# Side-chain substitutions in a minibinder against an exonuclease domain-containing protein

The target is an exonuclease domain-containing protein from Amniota, possibly a single domain of it: MPLNTDFMCFWWGGDSLLQSGLTKAVKESTVTLQQAEYEFLSFVRQQTPPGLCPLAGNSVHADKKFLDKYMPQFMKHLHYRIIDVSTVKELCRRWYPEEYEFAPKKAASHRALDDISESIRELQFYRNNIFKKKTDEKKRKIMENGENEKTVS

The starting design is an 87-residue minibinder: GEEEALVMFLELVIGFLIDLALSGRLSKDEMIRRVMNNPALKKLFKAYLKVYDGLSDDISDDDFADYLEDLGDEFAAQFGPGLFPDN

In silico complex, binder last:
Amino acid sequence: MPLNTDFMCFWWGGDSLLQSGLTKAVKESTVTLQQAEYEFLSFVRQQTPPGLCPLAGNSVHADKKFLDKYMPQFMKHLHYRIIDVSTVKELCRRWYPEEYEFAPKKAASHRALDDISESIRELQFYRNNIFKKKTDEKKRKIMENGENEKTVS
Amino acid sequence: GEEEALVMFLELVIGFLIDLALSGRLSKDEMIRRVMNNPALKKLFKAYLKVYDGLSDDISDDDFADYLEDLGDEFAAQFGPGLFPDN
Repeated sequence: MPLNTDFMCFWWGGDSLLQSGLTKAVKESTVTLQQAEYEFLSFVRQQTPPGLCPLAGNSVHADKKFLDKYMPQFMKHLHYRIIDVSTVKELCRRWYPEEYEFAPKKAASHRALDDISESIRELQFYRNNIFKKKTDEKKRKIMENGENEKTVS
Repeated sequence: GEEEALVMFLELVIGFLIDLALSGRLSKDEMIRRVMNNPALKKLFKAYLKVYDGLSDDISDDDFADYLEDLGDEFAAQFGPGLFPDN
């Protein structure tokens, strides 16, 4: 599966540990770790080639260590590197403080979907507003001819 | 433990589904179909929504699919047209 600009190919983890009651509800569901890993691996292999998509999120090192222990077959499918949004955030805070002040702010949310969505929006903000824009064929031609736009990267 | 790993795994699934949806690689209908046709994932999503939304454990599959439809619409509103561009 080729990467493109719209598919980040990331496995997004939340930036908080367990919510109150969620561990209990998961236990009561009677889903085993083996069943979940096996069934989801079928879907994952249909969507991504092995080793392509890294784990991403805020402070995901602990998540990776934990999942390496408990879901090793799933983790073998992922790229070995991680994308830690907290690292990008800290660089942006230091190097681009004015732009950083417009970054999406986290809400006090307890839902995993909200945390994941916030991390995605945050990284998209940095990609779209701080990272250099991709050079396209039109801009490349202009740069080669010396008709470069002032803000073209 | 295993319960914590399952929670982290569910978060990864949710995030990956969102990533596919943002890229246009997964429609809302396909996302719902993937959840409904995966027994482990369906049970884990029901557990998640029980905690956060008070969802009943004995909700029918038809009502659950309708709920996922409404949830997908909620998230589409947060991301705008890019989340489910072909729906």

Binder helix 1 lies across a largely hydrophobic site that includes target Val26, Leu33, Phe40, Phe43 and Phe66. Helix 2 reaches target Gln46, helix 3 runs past target Leu22 and Val31, and helix 4 meets the stretch from target Arg111 to Arg121.

All structures and outcomes here are computed, not measured. Each variant is built on the running best, initially the starting design, and compared with it.

## L22Q

Binder Leu22, in helix 1, only grazes target Asp6, Ile120 and Gln124. There is reason to expect that L22Q makes binding neither stronger nor weaker. Glutamine finds no lasting partner, suggesting that the leucine's marginal contacts contribute little. The substitution is not kept.

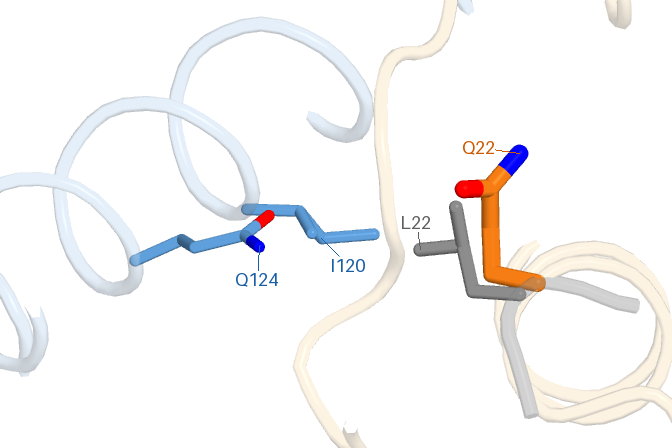
L22Q near target Ile120 and Gln124, with the old side chain gray, the new one orange and target residues blue. Only one of the repeated predictions is pictured each time, with dashes for its possible hydrogen bonds; only those that persist from model to model count as bonds in the text.

## E11Y/F75K

Binder Glu11, in helix 1, hydrogen-bonds to the backbone of target Gly14, while Phe75, in helix 4, rests on target Leu113. As a result of E11Y/F75K, predicted affinity is neither gained nor lost. Tyrosine meets target Leu17, Leu22 and Ile116. Lysine retains target Leu113, bonds to the Ala112 backbone and pairs with Asp114. The individual effects may be small or may cancel, and neither substitution is retained.

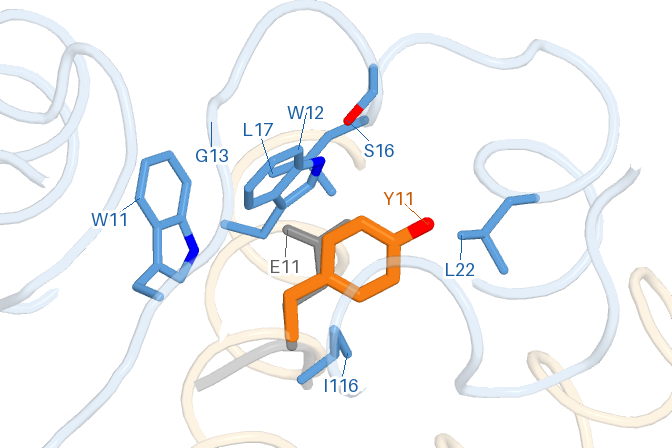
E11Y among target Trp12, Leu17, Leu22 and Ile116.

## Y52F

Binder Tyr52, in helix 3, contacts target Gln19, Leu22, His110 and Arg111. Y52F is expected to leave binding as it is. Without its hydroxyl the ring lies against target Ser20 instead, so the original arrangement appears dispensable. Tyrosine stays.

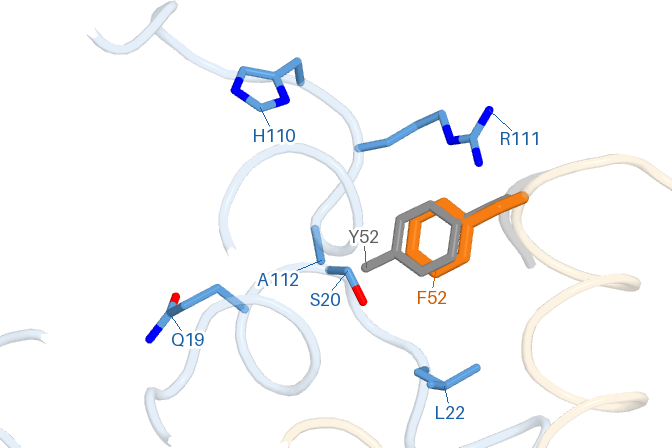
Y52F beside target Gln19, Ser20, His110 and Arg111.

## D19Y

Binder Asp19, in helix 1, touches target Phe7 and hydrogen-bonds to the backbone of Cys9 and Phe10. With D19Y, the modelled association seems to hold. Tyrosine gives up those bonds and leans on target Asp6 and Phe7, perhaps an even exchange of polar bonding for surface contact. The running best is unchanged.

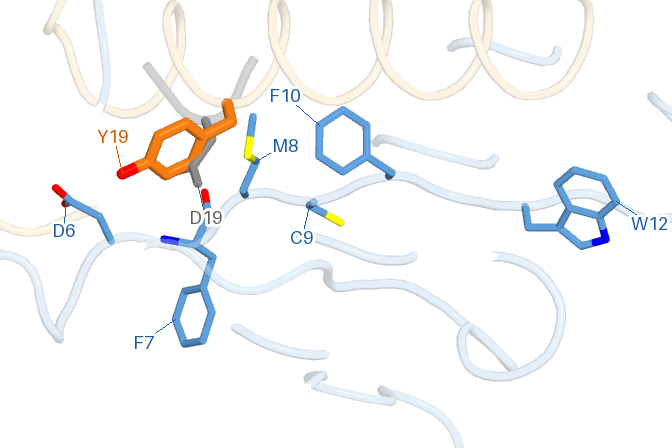
D19Y with target Asp6, Phe7, Cys9 and Phe10.

## E2Q

Binder Glu2, at the beginning of helix 1, lies against target Leu33. There is reason to expect that E2Q leaves binding about as strong as before. The similarly sized glutamine preserves this contact, which probably does not depend on charge. Glutamate is retained.

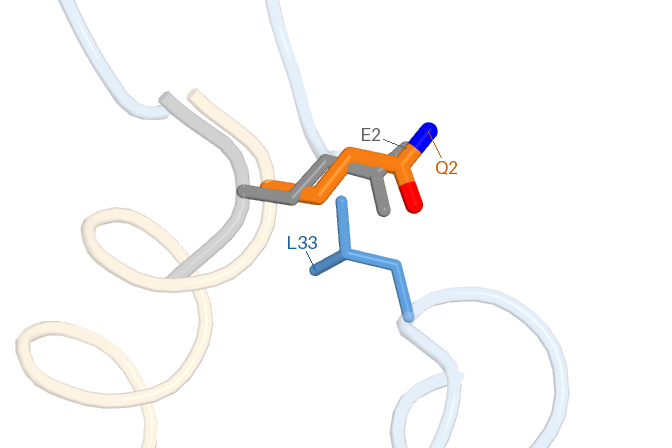
E2Q next to target Leu33.

## R25N

Binder Arg25, in the loop after helix 1, touches target Met1 and Phe7. R25N results in no clear gain or loss of predicted affinity. Asparagine contacts target Leu3 and hydrogen-bonds to the Asn4 backbone, apparently an equivalent way to engage this end of the target. It is not carried forward.

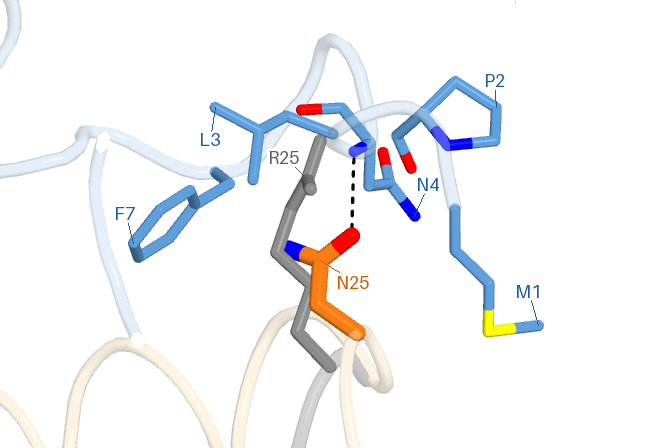
R25N near target Met1, Leu3, Asn4 and Phe7.

## L22M

Binder Leu22 sits at the margin of the site, brushing target Asp6, Ile120 and Gln124. L22M is expected to leave binding unchanged. Methionine settles on target Ile120, but since glutamine fares similarly without it, this position seems to matter little. Leucine remains.

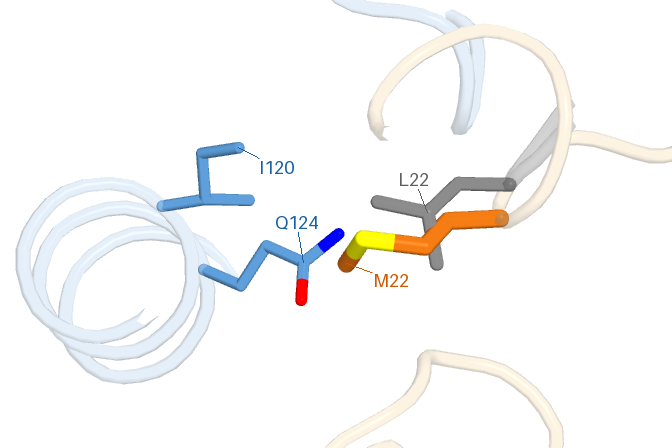
L22M beside target Ile120 and Gln124.

## V51E

Binder Val51, in helix 3, covers target Gly21 and Leu22. With V51E, the predicted association seems to hold. Glutamate keeps the same partners, plausibly through its methylene groups while its charge stays in solvent. The substitution is set aside.

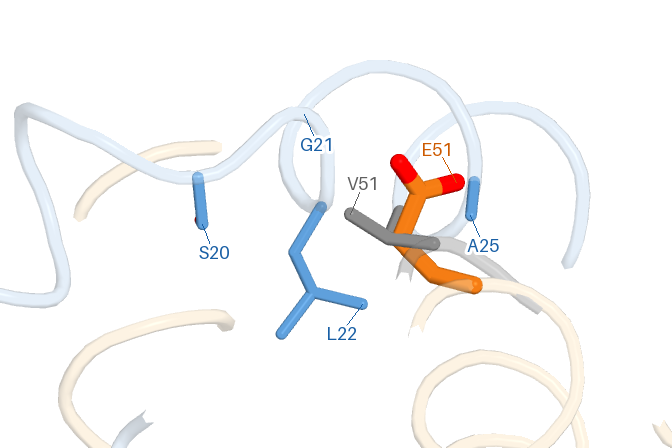
V51E with target Ser20, Gly21, Leu22 and Ala25.

## L6Y/E74D

Binder Leu6, in helix 1, nestles among target Val26, Val31, Thr32 and Leu33, and binder Glu74, in helix 4, forms a salt bridge with target Arg111. There is reason to expect that L6Y/E74D makes binding weaker.

Tyrosine keeps the leucine's partners, adds target Ala36 and bonds to the Val31 backbone, but the shorter aspartate loses the salt bridge. Binder Ala40 also parts from target Gln35 and Glu39. Crowding by the ring, the missing charge pair or both could be responsible, and neither substitution is kept.

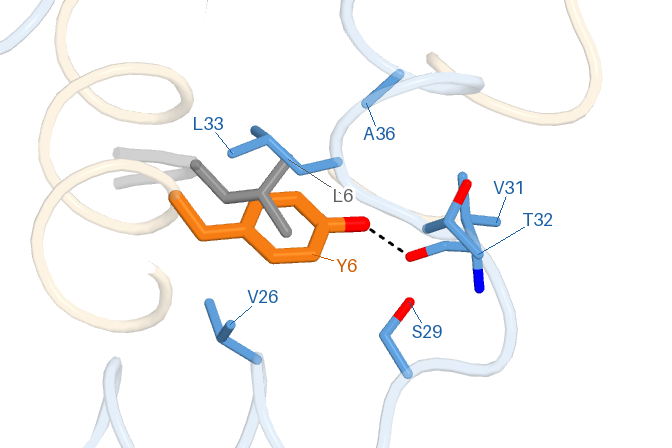
L6Y among target Val26, Val31, Leu33 and Ala36.

## N38S

Binder Asn38, in the loop before helix 3, makes only glancing contact with target Glu39 and Phe40. As a result of N38S, predicted affinity is gained. Serine hydrogen-bonds to target Glu39, and its short side chain may place a donor better than the amide does. Elsewhere, binder Met8 gains contact with target Leu18, and binder Leu20 with target Phe43. This variant becomes the running best.

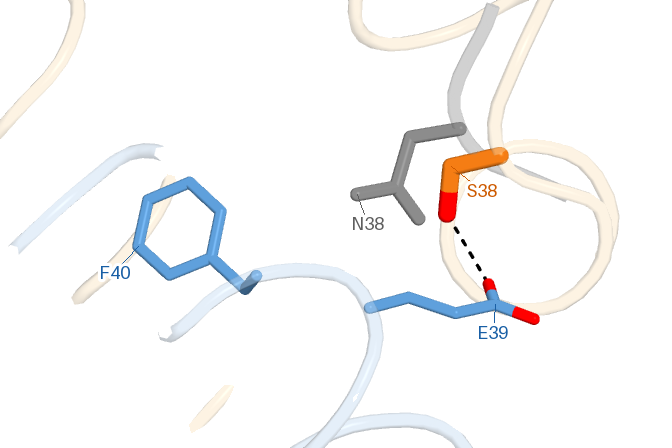
N38S beside target Glu39 and Phe40.

## F75M

The ring of binder Phe75, in helix 4, lies on target Leu113. F75M is expected to leave binding as it is. Methionine maintains the contact, as lysine did, suggesting that an aliphatic chain serves as well as a ring. The running best keeps phenylalanine.

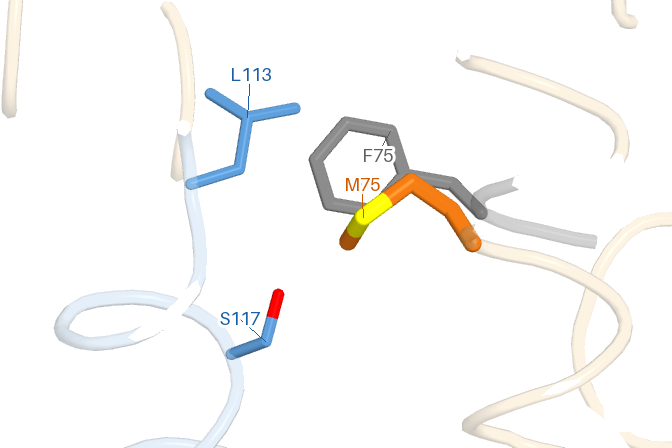
F75M with target Leu113 and Ser117.

## F84W

Binder Phe84, in the C-terminal loop, has no persistent contact with the target. With F84W, the computed association seems to hold. Tryptophan also stays clear of the target, so its larger surface presumably goes unused. It is not adopted.

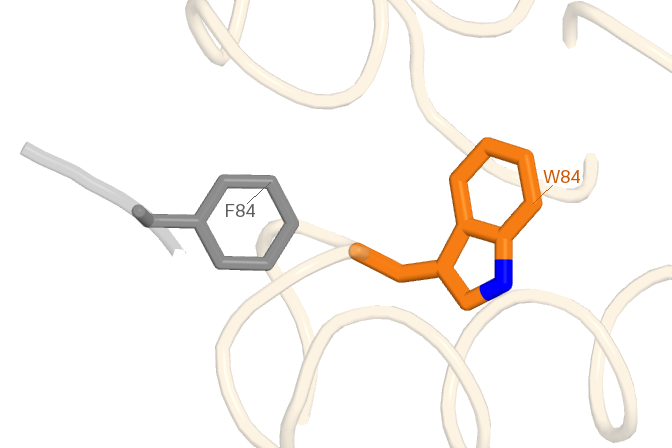
F84W, with the old binder laid onto the new pose and no target residue close enough to draw.

## Y52H

In the running best, binder Tyr52 touches and hydrogen-bonds to target Gln19. There is reason to expect that Y52H makes binding neither stronger nor weaker. Histidine merely skims target Gln19 and Leu22, and the salt bridge from binder Glu74 to target Arg111 disappears. Neither that bridge nor the tyrosine appears essential, but the running best stands.

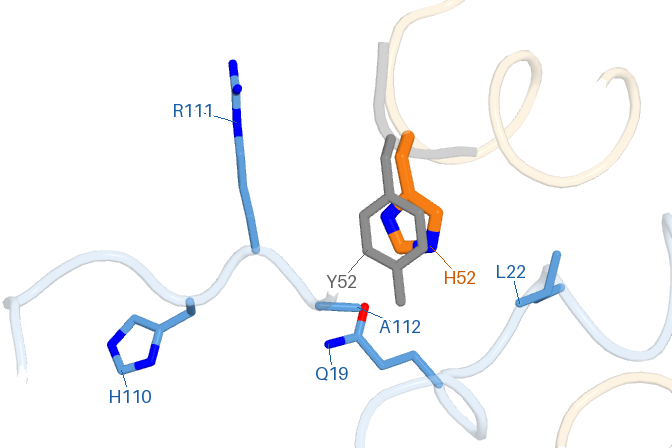
Y52H near target Gln19, Leu22 and Arg111.

## E30D

Binder Glu30, in helix 2, has no regular partner on the target. As a result of E30D, modelled affinity is neither gained nor lost. Aspartate preserves the charge and likewise stays off the interface, which probably explains the tolerance. Glutamate stays.

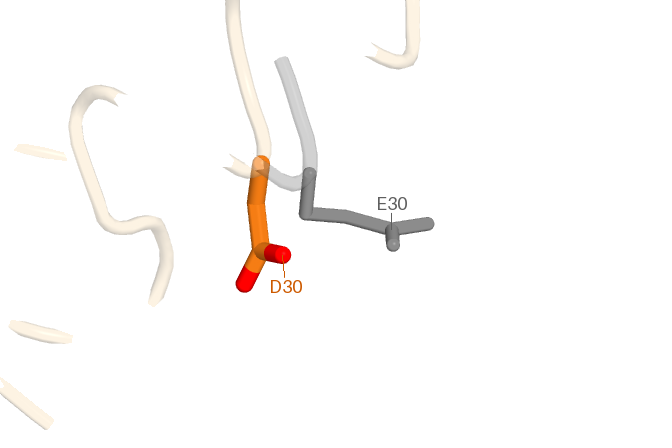
E30D, with no target residue near enough to be shown.

## L6V/V13L

In helix 1, binder Leu6 contacts target Val26, Val31, Thr32 and Leu33, while binder Val13 meets target Phe40. L6V/V13L is expected to weaken binding. The smaller residue at position 6 no longer reaches target Val31 or Thr32, and the larger one at 13 finds no additional partner. An underfilled pocket is a plausible cause, although crowding at target Phe40 cannot be excluded. The pair is dropped.

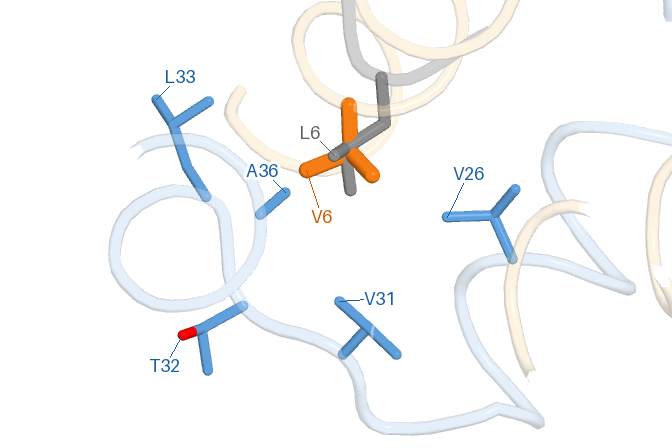
L6V among target Val26, Val31, Thr32 and Leu33.

## F9L

Binder Phe9, in helix 1, sits against target Ala36, Phe40, Met71 and Phe74. With F9L, the predicted association seems to improve. Leucine exchanges target Phe74 for Glu37, and binder Leu12 now reaches target Phe40, although binder Ser38 loses its hydrogen bond. A smaller hydrophobic side chain may let the helix seat more comfortably on this aromatic surface. F9L joins N38S in the running best.

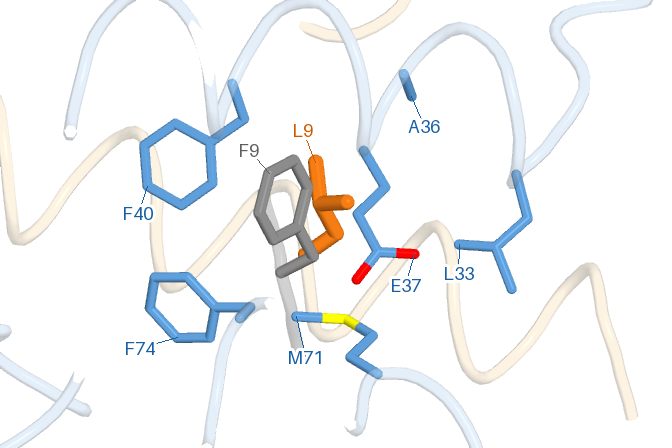
F9L with target Ala36, Glu37, Phe40, Met71 and Phe74.

## E11M/F75M

Binder Glu11 now touches target Leu17 and Ala112 while bonding to the Gly14 backbone, and binder Phe75 still rests on target Leu113. As a result of E11M/F75M, computed affinity is gained. Binder Met11 fits against target Trp12, Ala112 and Ile116, and binder Met75 keeps the contact with target Leu113.

F75M alone made no clear difference in an earlier background, which points to E11M without excluding a joint effect. A flexible, uncharged chain probably suits these nonpolar surroundings better than a carboxylate. Tyrosine brought no gain when paired with F75K, so shape may matter too. Both methionines are carried forward.

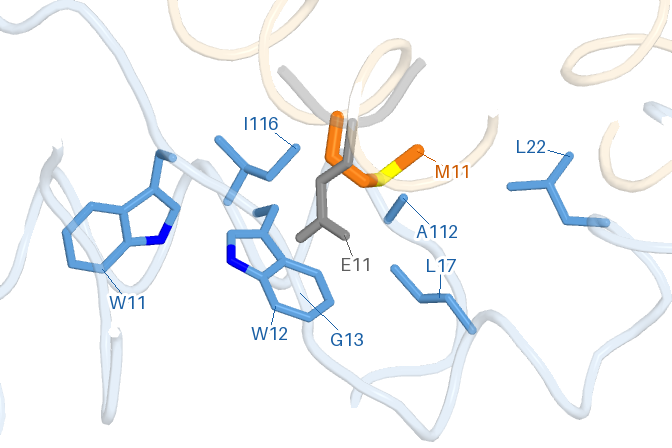
E11M among target Trp12, Leu17, Ala112 and Ile116.

## Q78F

Binder Gln78, in helix 4, hydrogen-bonds to target Asp114 and Arg121 and touches Ser117. Q78F is expected to leave binding unchanged. The ring lies along target Ser117, Glu118 and Arg121, and this packing may offset the lost hydrogen bonds. Glutamine is retained.

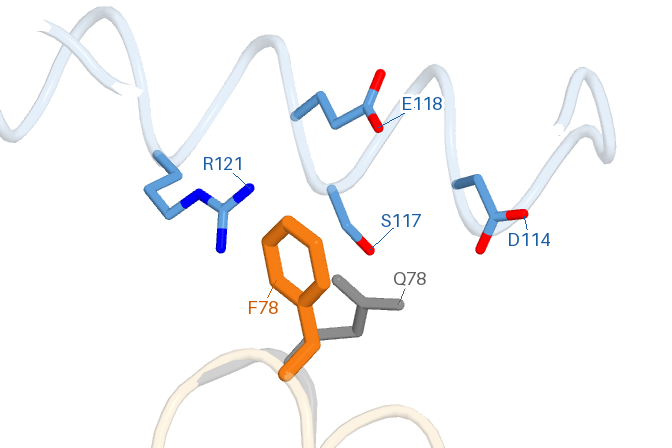
Q78F beside target Asp114, Ser117, Glu118 and Arg121.

## The final design and the preferences of the site

The best design overall carries F9L/E11M/N38S/F75M. Its interface is modelled with confidence, and it is predicted to bind far better than the starting design.

Its sequence is: GEEEALVMLLMLVIGFLIDLALSGRLSKDEMIRRVMNSPALKKLFKAYLKVYDGLSDDISDDDFADYLEDLGDEMAAQFGPGLFPDN

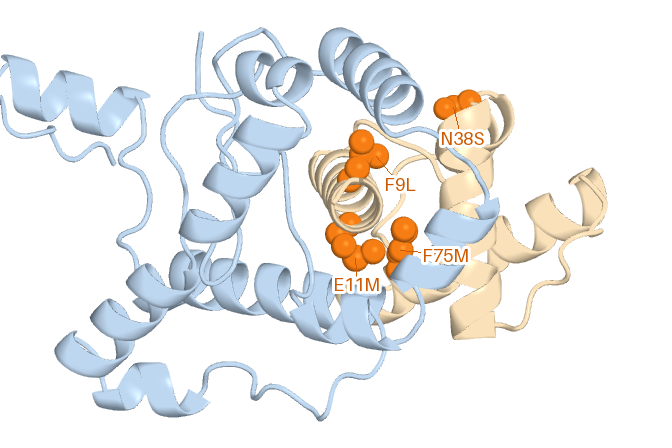
The final complex, with the target pale blue, the binder pale orange and side chains that differ from the start as orange spheres.

The predictions favor a binder whose first helix carries the interface with hydrophobic side chains of well-matched size. Binder Leu6 fills the patch around target Val26 and Val31, binder Leu9 is preferred to phenylalanine beside target Phe40 and Met71, and binder Met11 reaches target Trp12 and Ile116. Binder Leu12 and Phe16 extend this surface, though neither was varied. At the rim, the models favor a small hydrogen-bond donor, serine, at binder position 38 near target Glu39.

Binder positions 2, 19, 22, 25, 51, 52, 75 and 78 tolerate the alternatives examined, and new contacts there do not by themselves improve predicted binding. The features to avoid appear to be a phenyl ring at position 9, a carboxylate at 11, and a larger or smaller residue in place of binder Leu6. The last is the least certain, because each substitution there came with another change.